# Reading a nanobody interface with YoeB

The target is the putative mRNA interferase YoeB, and the site is a largely helical surface bordered by a strand.

Target sequence: MKVIFSEKAWKEYTLFQNNNDLRQLKKINKLITEIQRNGFSKGEGNPEPLKYQYSGCWSRRIDLENRLIYKLDDNQNLLILRCKGHYEEK

Starting nanobody: QLQLVESGGGLVQAGGSLRLSCTASGSTWLMGWFRQGPGKEREFVARITLNLGVTYYVDSVKGRFTISRDNAKNTLYLQMNSLKSEDTAVYYCAAVPLDKDDMKWHWGKGTRVTVSS

Predicted starting complex, target first:
């Protein structure tokens, strides 16, 4: 399963890299690897399907402040939509 | 214990190329290169995540240096092109081990790169 970062997720990931936030980087790497190996609903970070404007997406907890938002794209790739901050379902 | 062994350093003329290698003896999630020029502090050069292959470079080497890894050989590479005299330094292989409680860079002994004008 190929991993693709959206433009926004890549900017967020790059912020962690610029700040040398090794704990967040390690957690993000681990969560993505688990999704590739075990699928969307099993693993660390309280995997949760999202609703409303994020229907079809999933969330995992990176830490208290940050969430990984991801989905399966039309080509069966793992698309990372967000990896910094907290989403709001509406 | 994580051990890192560098090779590939040497003398090269400006504009030339050199490839550094580093073999790791343990499990890592992040590997990279740092360098220390004469009379300077050690500085970050490049790093790569193990499974995802996400790279990050200091601005001064972007477009000239390429970091890569052979997972089967547990070997890290740094391809250095268009070398400049300011790239002269001891280059250190570095890694952060997979152990969840060890969030520090661990260092090799370094390999010297000298770029002559």
């Amino acid at each position: 399963m190929k991993v693709i970062f959206s433009e926004k997720a890549w900017k967020e990931y790059t912020l962690f890299q610029n700040n040398n936030d090794l704990r967040q980087l390690k957690k993000i790497n681990k969560l993505i690897t688990e999704i590739q190996r075990n699928g969307f609903s099993k693993g660390e970070g309280n995997p949760e399907p999202l609703k409303y404007q994020y229907s079809g997406c999933w969330s995992r907890r990176i830490d208290l402040e940050n969430r990984l938002i991801y989905k399966l794209d039309d080509n069966q790739n793992l698309l990372i939509l967000r990896c910094k901050g907290h989403y709001e379902e509406k | 214990q994580l051990q890192l062994v560098e090779s590939g350093g040497g003398l090269v003329q400006a504009g030339g190329s050199l490839r550094l290698s580093c073999t790791a003896s343990g499990s890592t999630w992040l590997m990279g290169w740092f360098r220390q020029g004469p009379g300077k502090e050690r500085e970050f050069v490049a790093r790569i995540t193990l499974n995802l292959g996400v790279t990050y470079y200091v601005d001064s080497v972007k477009g000239r240096f390429t970091i890569s890894r052979d997972n089967a050989k547990n070997t890290l590479y740094l391809q250095m092109n268009s070398l400049k005299s300011e790239d002269t330094a001891v280059y250190y292989c570095a890694a952060v081990p997979l152990d969840k409680d060890d969030m520090k860079w661990h260092w090799g002994k370094g390999t010297r790169v000298t770029v002559s004008s």

YoeB's helices present hydrophobic and aromatic residues (Trp10, Tyr13, Leu22, Leu25, Ile32), neutral polar ones (Gln17, Asn18, Asn29, Thr33, Gln36) and basic Arg23 and Lys26. Its strand adds Val3 and Phe5, and a loop adds Asn20. Numbering is sequential along each chain and follows no antibody scheme.

All structures and outcomes here are predictions, and none rests on a measured affinity. Every swap is made in the nanobody, on the current lead. Initially that is the starting design, which cannot be placed reliably on YoeB.

## Asp99→Tyr and Met103→Phe

Both CDR3 residues become aromatic, with no established contacts beforehand. The mutant comes out behind in the prediction. Its placement is also uncertain, so contacts offer no explanation.

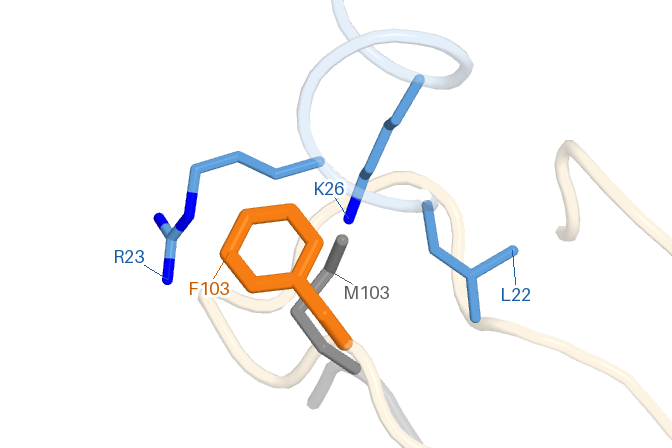
Met103→Phe, with the old side chain gray, the new one orange, and target Leu22, Arg23 and Lys26 blue. Each close-up shows one of several predicted models, with close polar atoms joined by dashes; the text goes by what most predictions agree on, which may be fewer bonds.

## Trp29→Asp and Asn51→His

An acid replaces the CDR1 indole and an imidazole replaces a CDR2 amide, neither with known partners yet. The modelled interface deteriorates. No dependable pose emerges, and the two effects cannot be separated.

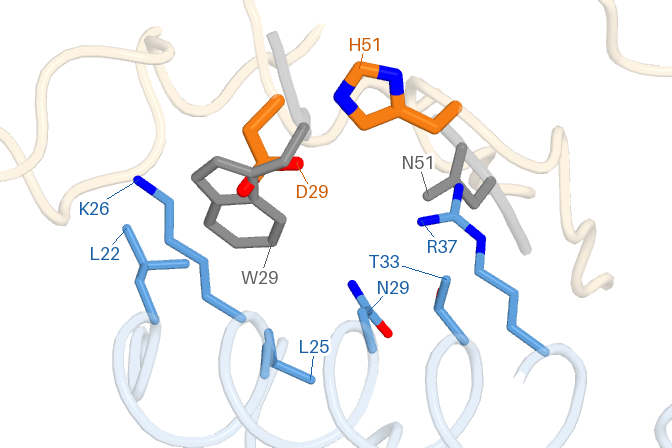
Trp29→Asp and Asn51→His near target Leu22, Leu25, Lys26 and Thr33.

## Tyr56→Phe and Pro97→Ala

These swaps remove a hydroxyl at the edge of CDR2 and a backbone constraint in CDR3, again without contacts to consult. Together they are predicted to impair binding. The pose stays unresolved, and the start remains the current lead.

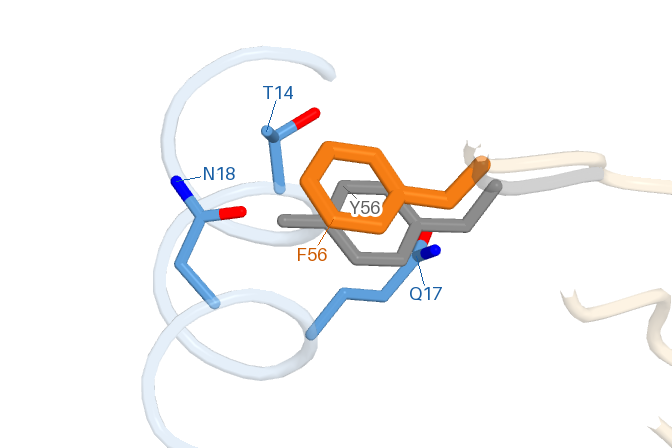
Tyr56→Phe beside target Thr14, Gln17 and Asn18.

## Lys100→Thr

A long, positive CDR3 side chain with no assigned partner becomes short and neutral. The modelled interface improves, making this the current lead. The nanobody now has a credible pose, with the Thr100 backbone hydrogen-bonded to target Lys26. Removing a positive charge plausibly eases the approach to YoeB's Arg23 and Lys26.

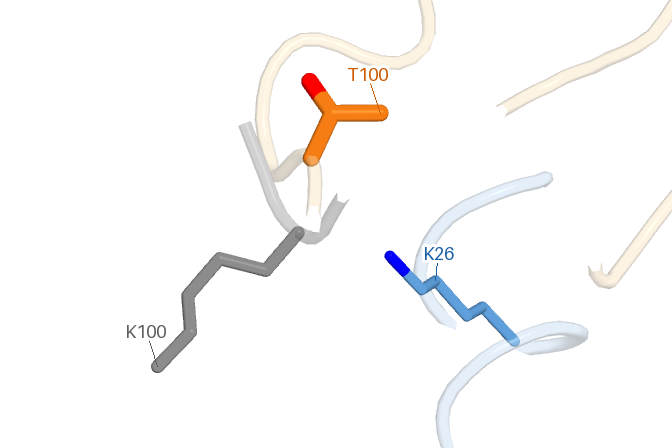
Lys100→Thr beside target Lys26.

## Asp101→Tyr

Asp101, whose backbone hydrogen-bonds to target Arg23, becomes a bulky aromatic. The mutant falls far behind in the prediction and loses its defined pose. Tyrosine has the same backbone, so the acid probably helps by shaping CDR3 or complementing the nearby positive charge.

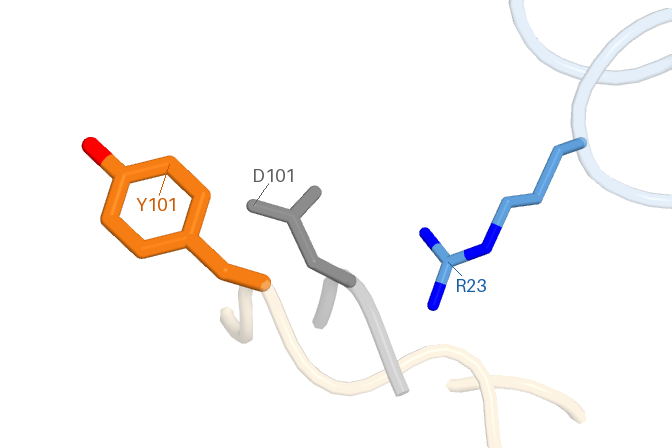
Asp101→Tyr overlaid on the earlier pose, near target Arg23.

## Leu98→Gln and Lys104→Arg

In CDR3, Leu98 hydrogen-bonds through its backbone to target Lys26, while Lys104 has no persistent partner. The pair of swaps is predicted to improve binding, and both are carried forward. Gln98 keeps the backbone bond and Arg104 still finds no lasting contact, which leaves the gain unexplained.

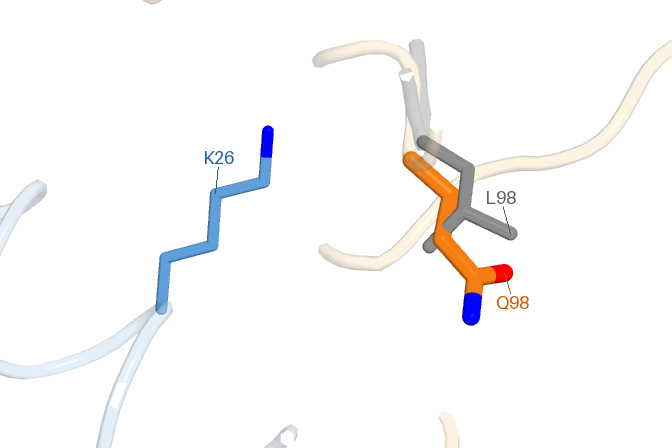
Leu98→Gln beside target Lys26.

## Leu30→His and Leu52→Val

Leu30 in CDR1 rests against target Leu22, and Leu52 in CDR2 against target Asn29 and Ile32. With the first made polar and the second shortened, the modelled interface deteriorates sharply. No reliable pose remains. Lost hydrophobic packing is a likely cause, though either swap could be responsible.

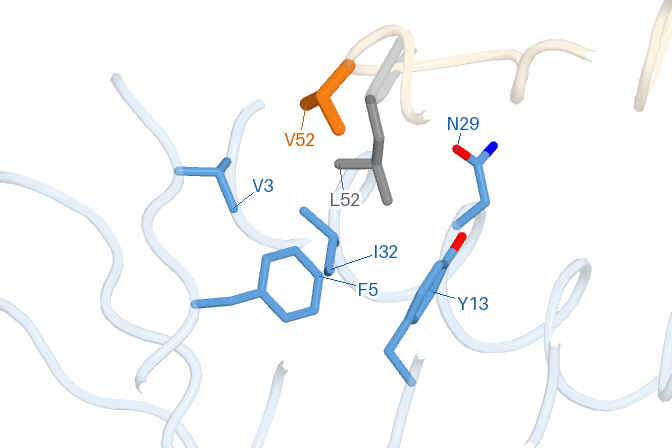
Leu52→Val overlaid on the earlier pose, near target Phe5, Asn29 and Ile32.

## Asn51→Tyr and Pro97→Ile

Asn51 hydrogen-bonds to target Thr33 and Gln36, whereas Pro97 only grazes target Lys26. Enlarging both is predicted to impair binding severely, and the placement becomes uncertain. Tyrosine may not fit the amide's polar niche, or CDR3 may miss proline's rigidity.

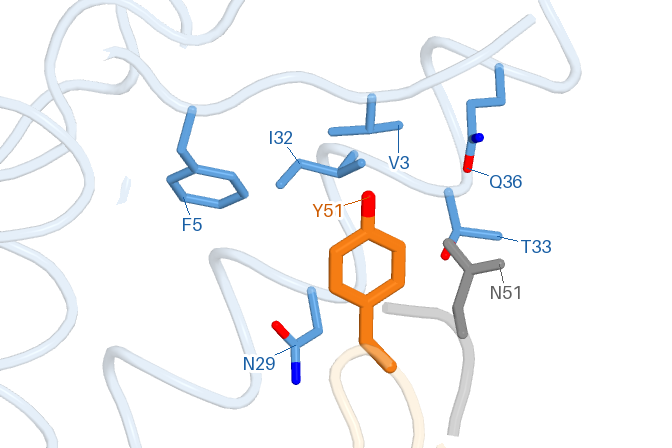
Asn51→Tyr near target Ile32, Thr33 and Gln36.

## Arg47→Ser

From the base of CDR2, Arg47 hydrogen-bonds to target Asn20 and the backbone of target Gln17. The serine mutant comes out behind in the prediction. Ser47 bonds to target Gln17 and nanobody Trp105 picks up target Asn20, but nanobody Asn51 loses target Thr33. Even with extra packing elsewhere, the rearrangement apparently cannot replace arginine's long reach.

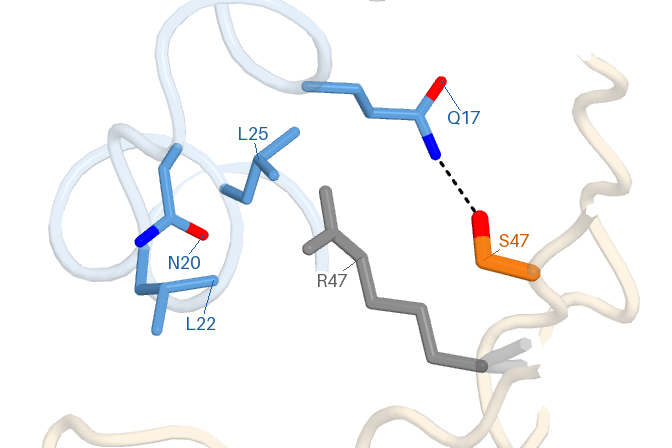
Arg47→Ser near target Gln17 and Asn20.

## Val54→Ile

Val54 in CDR2 lies against target Trp10 and Tyr13, and the swap lengthens it by one carbon. This mutant comes out ahead in the prediction and becomes the current lead. Ile54 keeps those partners and also reaches target Phe5, probably filling the aromatic patch better while preserving valine's β-branched shape.

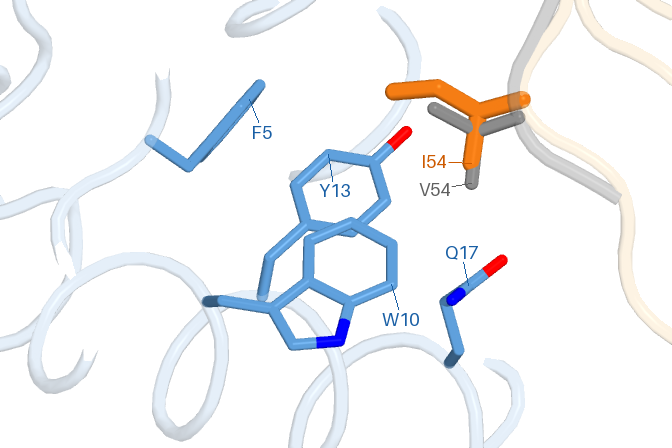
Val54→Ile among target Phe5, Trp10 and Tyr13.

## Trp29→Glu and Tyr56→Leu

Trp29 spreads across target Leu22, Leu25 and Lys26, while Tyr56 leans on target Gln17 and hydrogen-bonds to target Asn18. Without these aromatics the modelled interface deteriorates badly, leaving no trustworthy pose. A carboxylate is a poor partner for leucines, and leucine lacks a hydroxyl, so either swap may contribute.

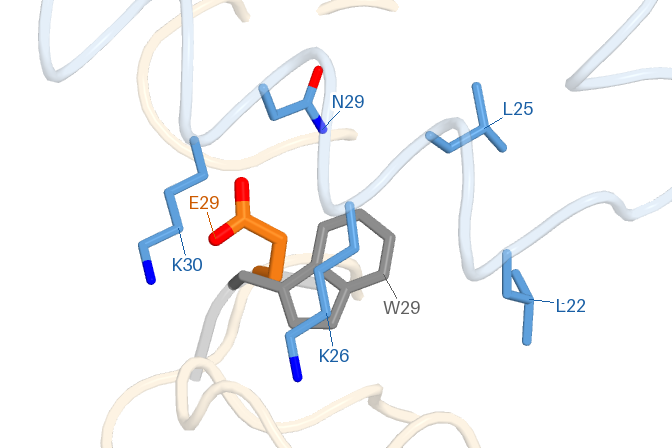
Trp29→Glu near target Leu22, Leu25 and Lys26.

## Arg47→Leu and Thr49→Asp

Arg47 links target Gln17 and Asn20, and nearby Thr49 just brushes target Tyr13 and Asn29. The double mutant finishes far behind in the prediction. Asp49 hydrogen-bonds to target Tyr13 and Asn29, but Leu47 makes little contact, the pose shifts, and nanobody Tyr56 leaves target Gln17 and Asn18. The new bonds seemingly cannot pay for the disrupted network.

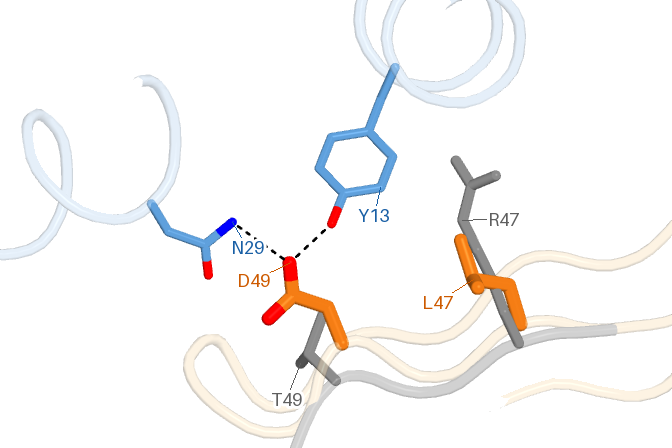
Arg47→Leu and Thr49→Asp near target Tyr13 and Asn29, with the earlier binder overlaid on the new pose.

## Trp29→Gln

Here the only swap puts a neutral amide in place of the indole covering target Leu22, Leu25 and Lys26. It is predicted to impair binding greatly, and the nanobody no longer settles into a clear position. Since no charge is added, losing the broad nonpolar face looks sufficient to do the damage.

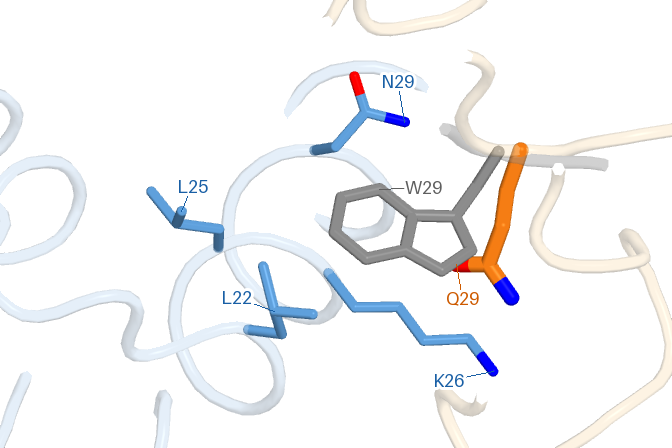
Trp29→Gln overlaid on the earlier pose, near target Leu22, Leu25 and Lys26.

## Trp29→Phe and Arg47→Ser

A smaller aromatic replaces Trp29 over the target's leucines, and serine replaces the arginine bonded to target Gln17 and Asn20. The modelled interface deteriorates steeply. Phe29 meets target Leu25, Lys26 and Asn29 but misses Leu22, while Ser47 scarcely reaches target Gln17. Serine alone costs less, suggesting that phenylalanine adds to the loss, although that comparison involves an earlier lead.

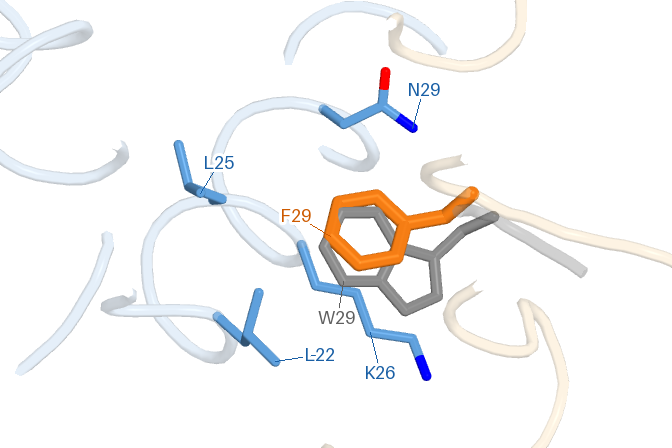
Trp29→Phe near target Leu22, Leu25, Lys26 and Asn29.

## Tyr56→Thr

Tyr56, which contacts target Gln17 and Asn18, gives way to a shorter hydroxyl-bearing residue. The prediction puts this mutant far behind. Thr56 hydrogen-bonds to target Gln17 but not Asn18, and nanobody Arg47 loses its bond to the target backbone. The ring probably provides both packing and the length to position its hydroxyl.

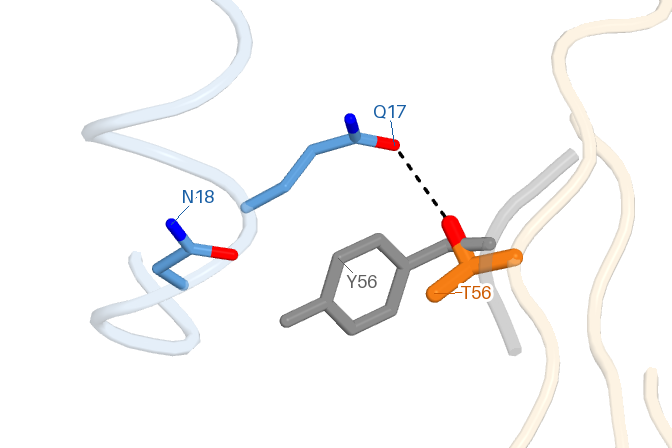
Tyr56→Thr beside target Gln17 and Asn18.

## Trp29→Asp

This swap places an acid where the indole lies against target Leu22, Leu25 and positively charged Lys26. Predicted binding is heavily impaired. Asp29 forms a salt bridge with that lysine but leaves the leucines, and nanobody Gln98 loses its backbone bond to the same lysine. Charge pairing appears a poor substitute for the indole's packing.

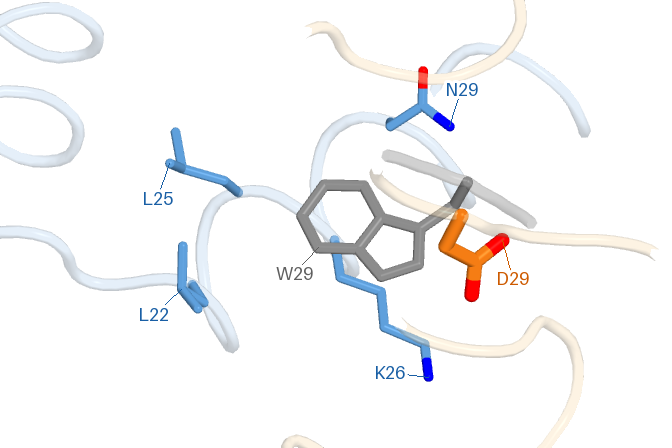
Trp29→Asp near target Leu22, Leu25 and Lys26.

## Thr49→Phe

Thr49, in glancing contact with target Tyr13 and Asn29, becomes a large hydrophobe. The modelled interface deteriorates greatly. Phe49 reaches target Leu25, but nanobody Trp29 loses it, suggesting that the new ring competes with the tryptophan for space.

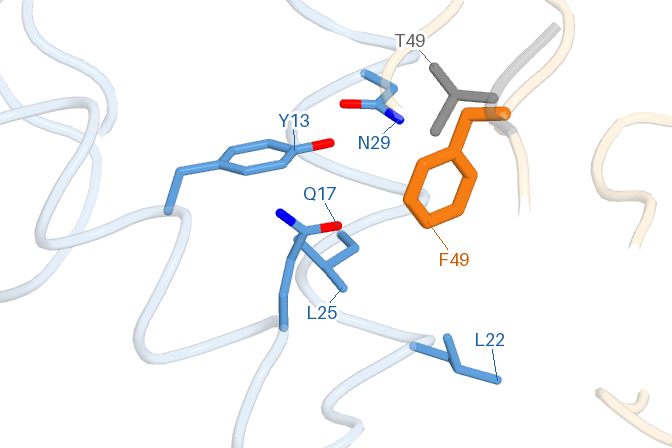
Thr49→Phe near target Tyr13, Leu25 and Asn29.

## Arg47→Lys

Lysine preserves the charge of the arginine bonded to target Asn20 and the Gln17 backbone. The mutant comes out far behind in the prediction. Lys47 lies against target Gln17 without those hydrogen bonds, so the guanidinium's reach and geometry seem to matter more than charge alone.

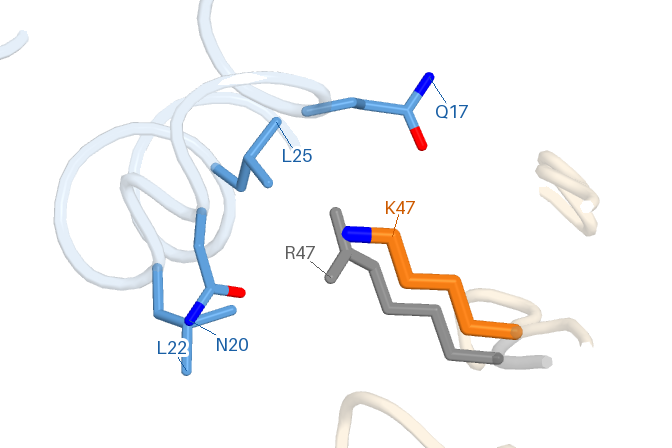
Arg47→Lys near target Gln17 and Asn20.

## Met103→Ala

Met103 in CDR3 nestles against target Leu22, Arg23 and Lys26. Trimming it to a methyl group is predicted to impair binding. Ala103 only skims target Leu22 and Arg23, and nanobody Trp29 also loses that leucine. Methionine probably both covers the helix and supports the neighbouring packing.

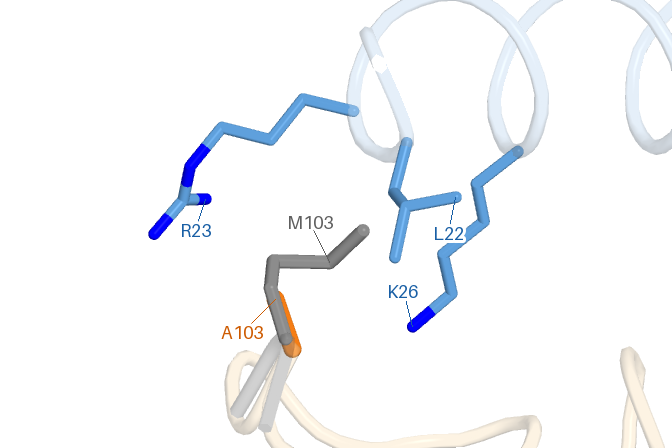
Met103→Ala near target Leu22, Arg23 and Lys26.

## What YoeB wants from a binder

The best design carries Leu98→Gln, Lys100→Thr, Lys104→Arg and Val54→Ile. It comes out far ahead of the start in the prediction, with a confidently modelled interface.

Final nanobody: QLQLVESGGGLVQAGGSLRLSCTASGSTWLMGWFRQGPGKEREFVARITLNLGITYYVDSVKGRFTISRDNAKNTLYLQMNSLKSEDTAVYYCAAVPQDTDDMRWHWGKGTRVTVSS

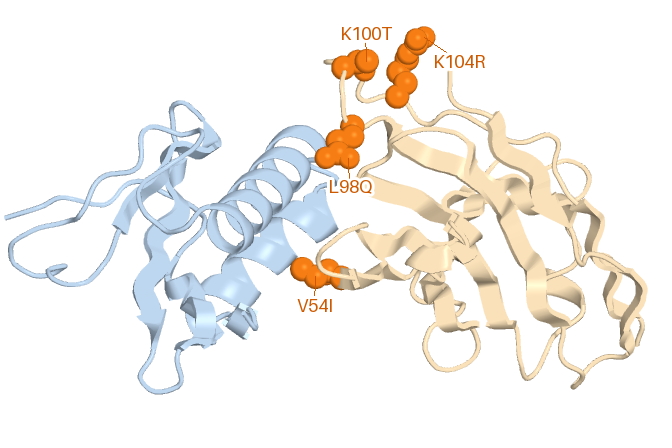
The final complex, with YoeB pale blue, the nanobody pale orange, and side chains that differ from the start as orange spheres.

The predictions favor nonpolar cover for two patches. Nanobody Trp29, Leu30 and Met103 cover the helix around target Leu22, and no tested substitute matches the broad indole. Nanobody Ile54 fits against target Phe5, Trp10 and Tyr13, with nanobody Leu52 alongside on target Asn29 and Ile32.

Around that packing, they favor polar groups of suitable reach: Arg47 for target Gln17 and Asn20, Tyr56 for target Gln17 and Asn18, and Asn51 for target Thr33. Support for nanobody Leu30, Asn51 and Leu52 is less direct, since each changes only in a double mutant. In CDR3, the backbones of Gln98 and Thr100 engage target Lys26, and the preference is for neutral threonine at 100 and aspartate at 101.

The predictions disfavor lysine at nanobody position 100, bulk at 49, polar or acidic residues at 29, and shorter side chains at 47, 56 or 103. A new hydrogen bond or salt bridge is not expected to help if it costs the packing and polar network already in place.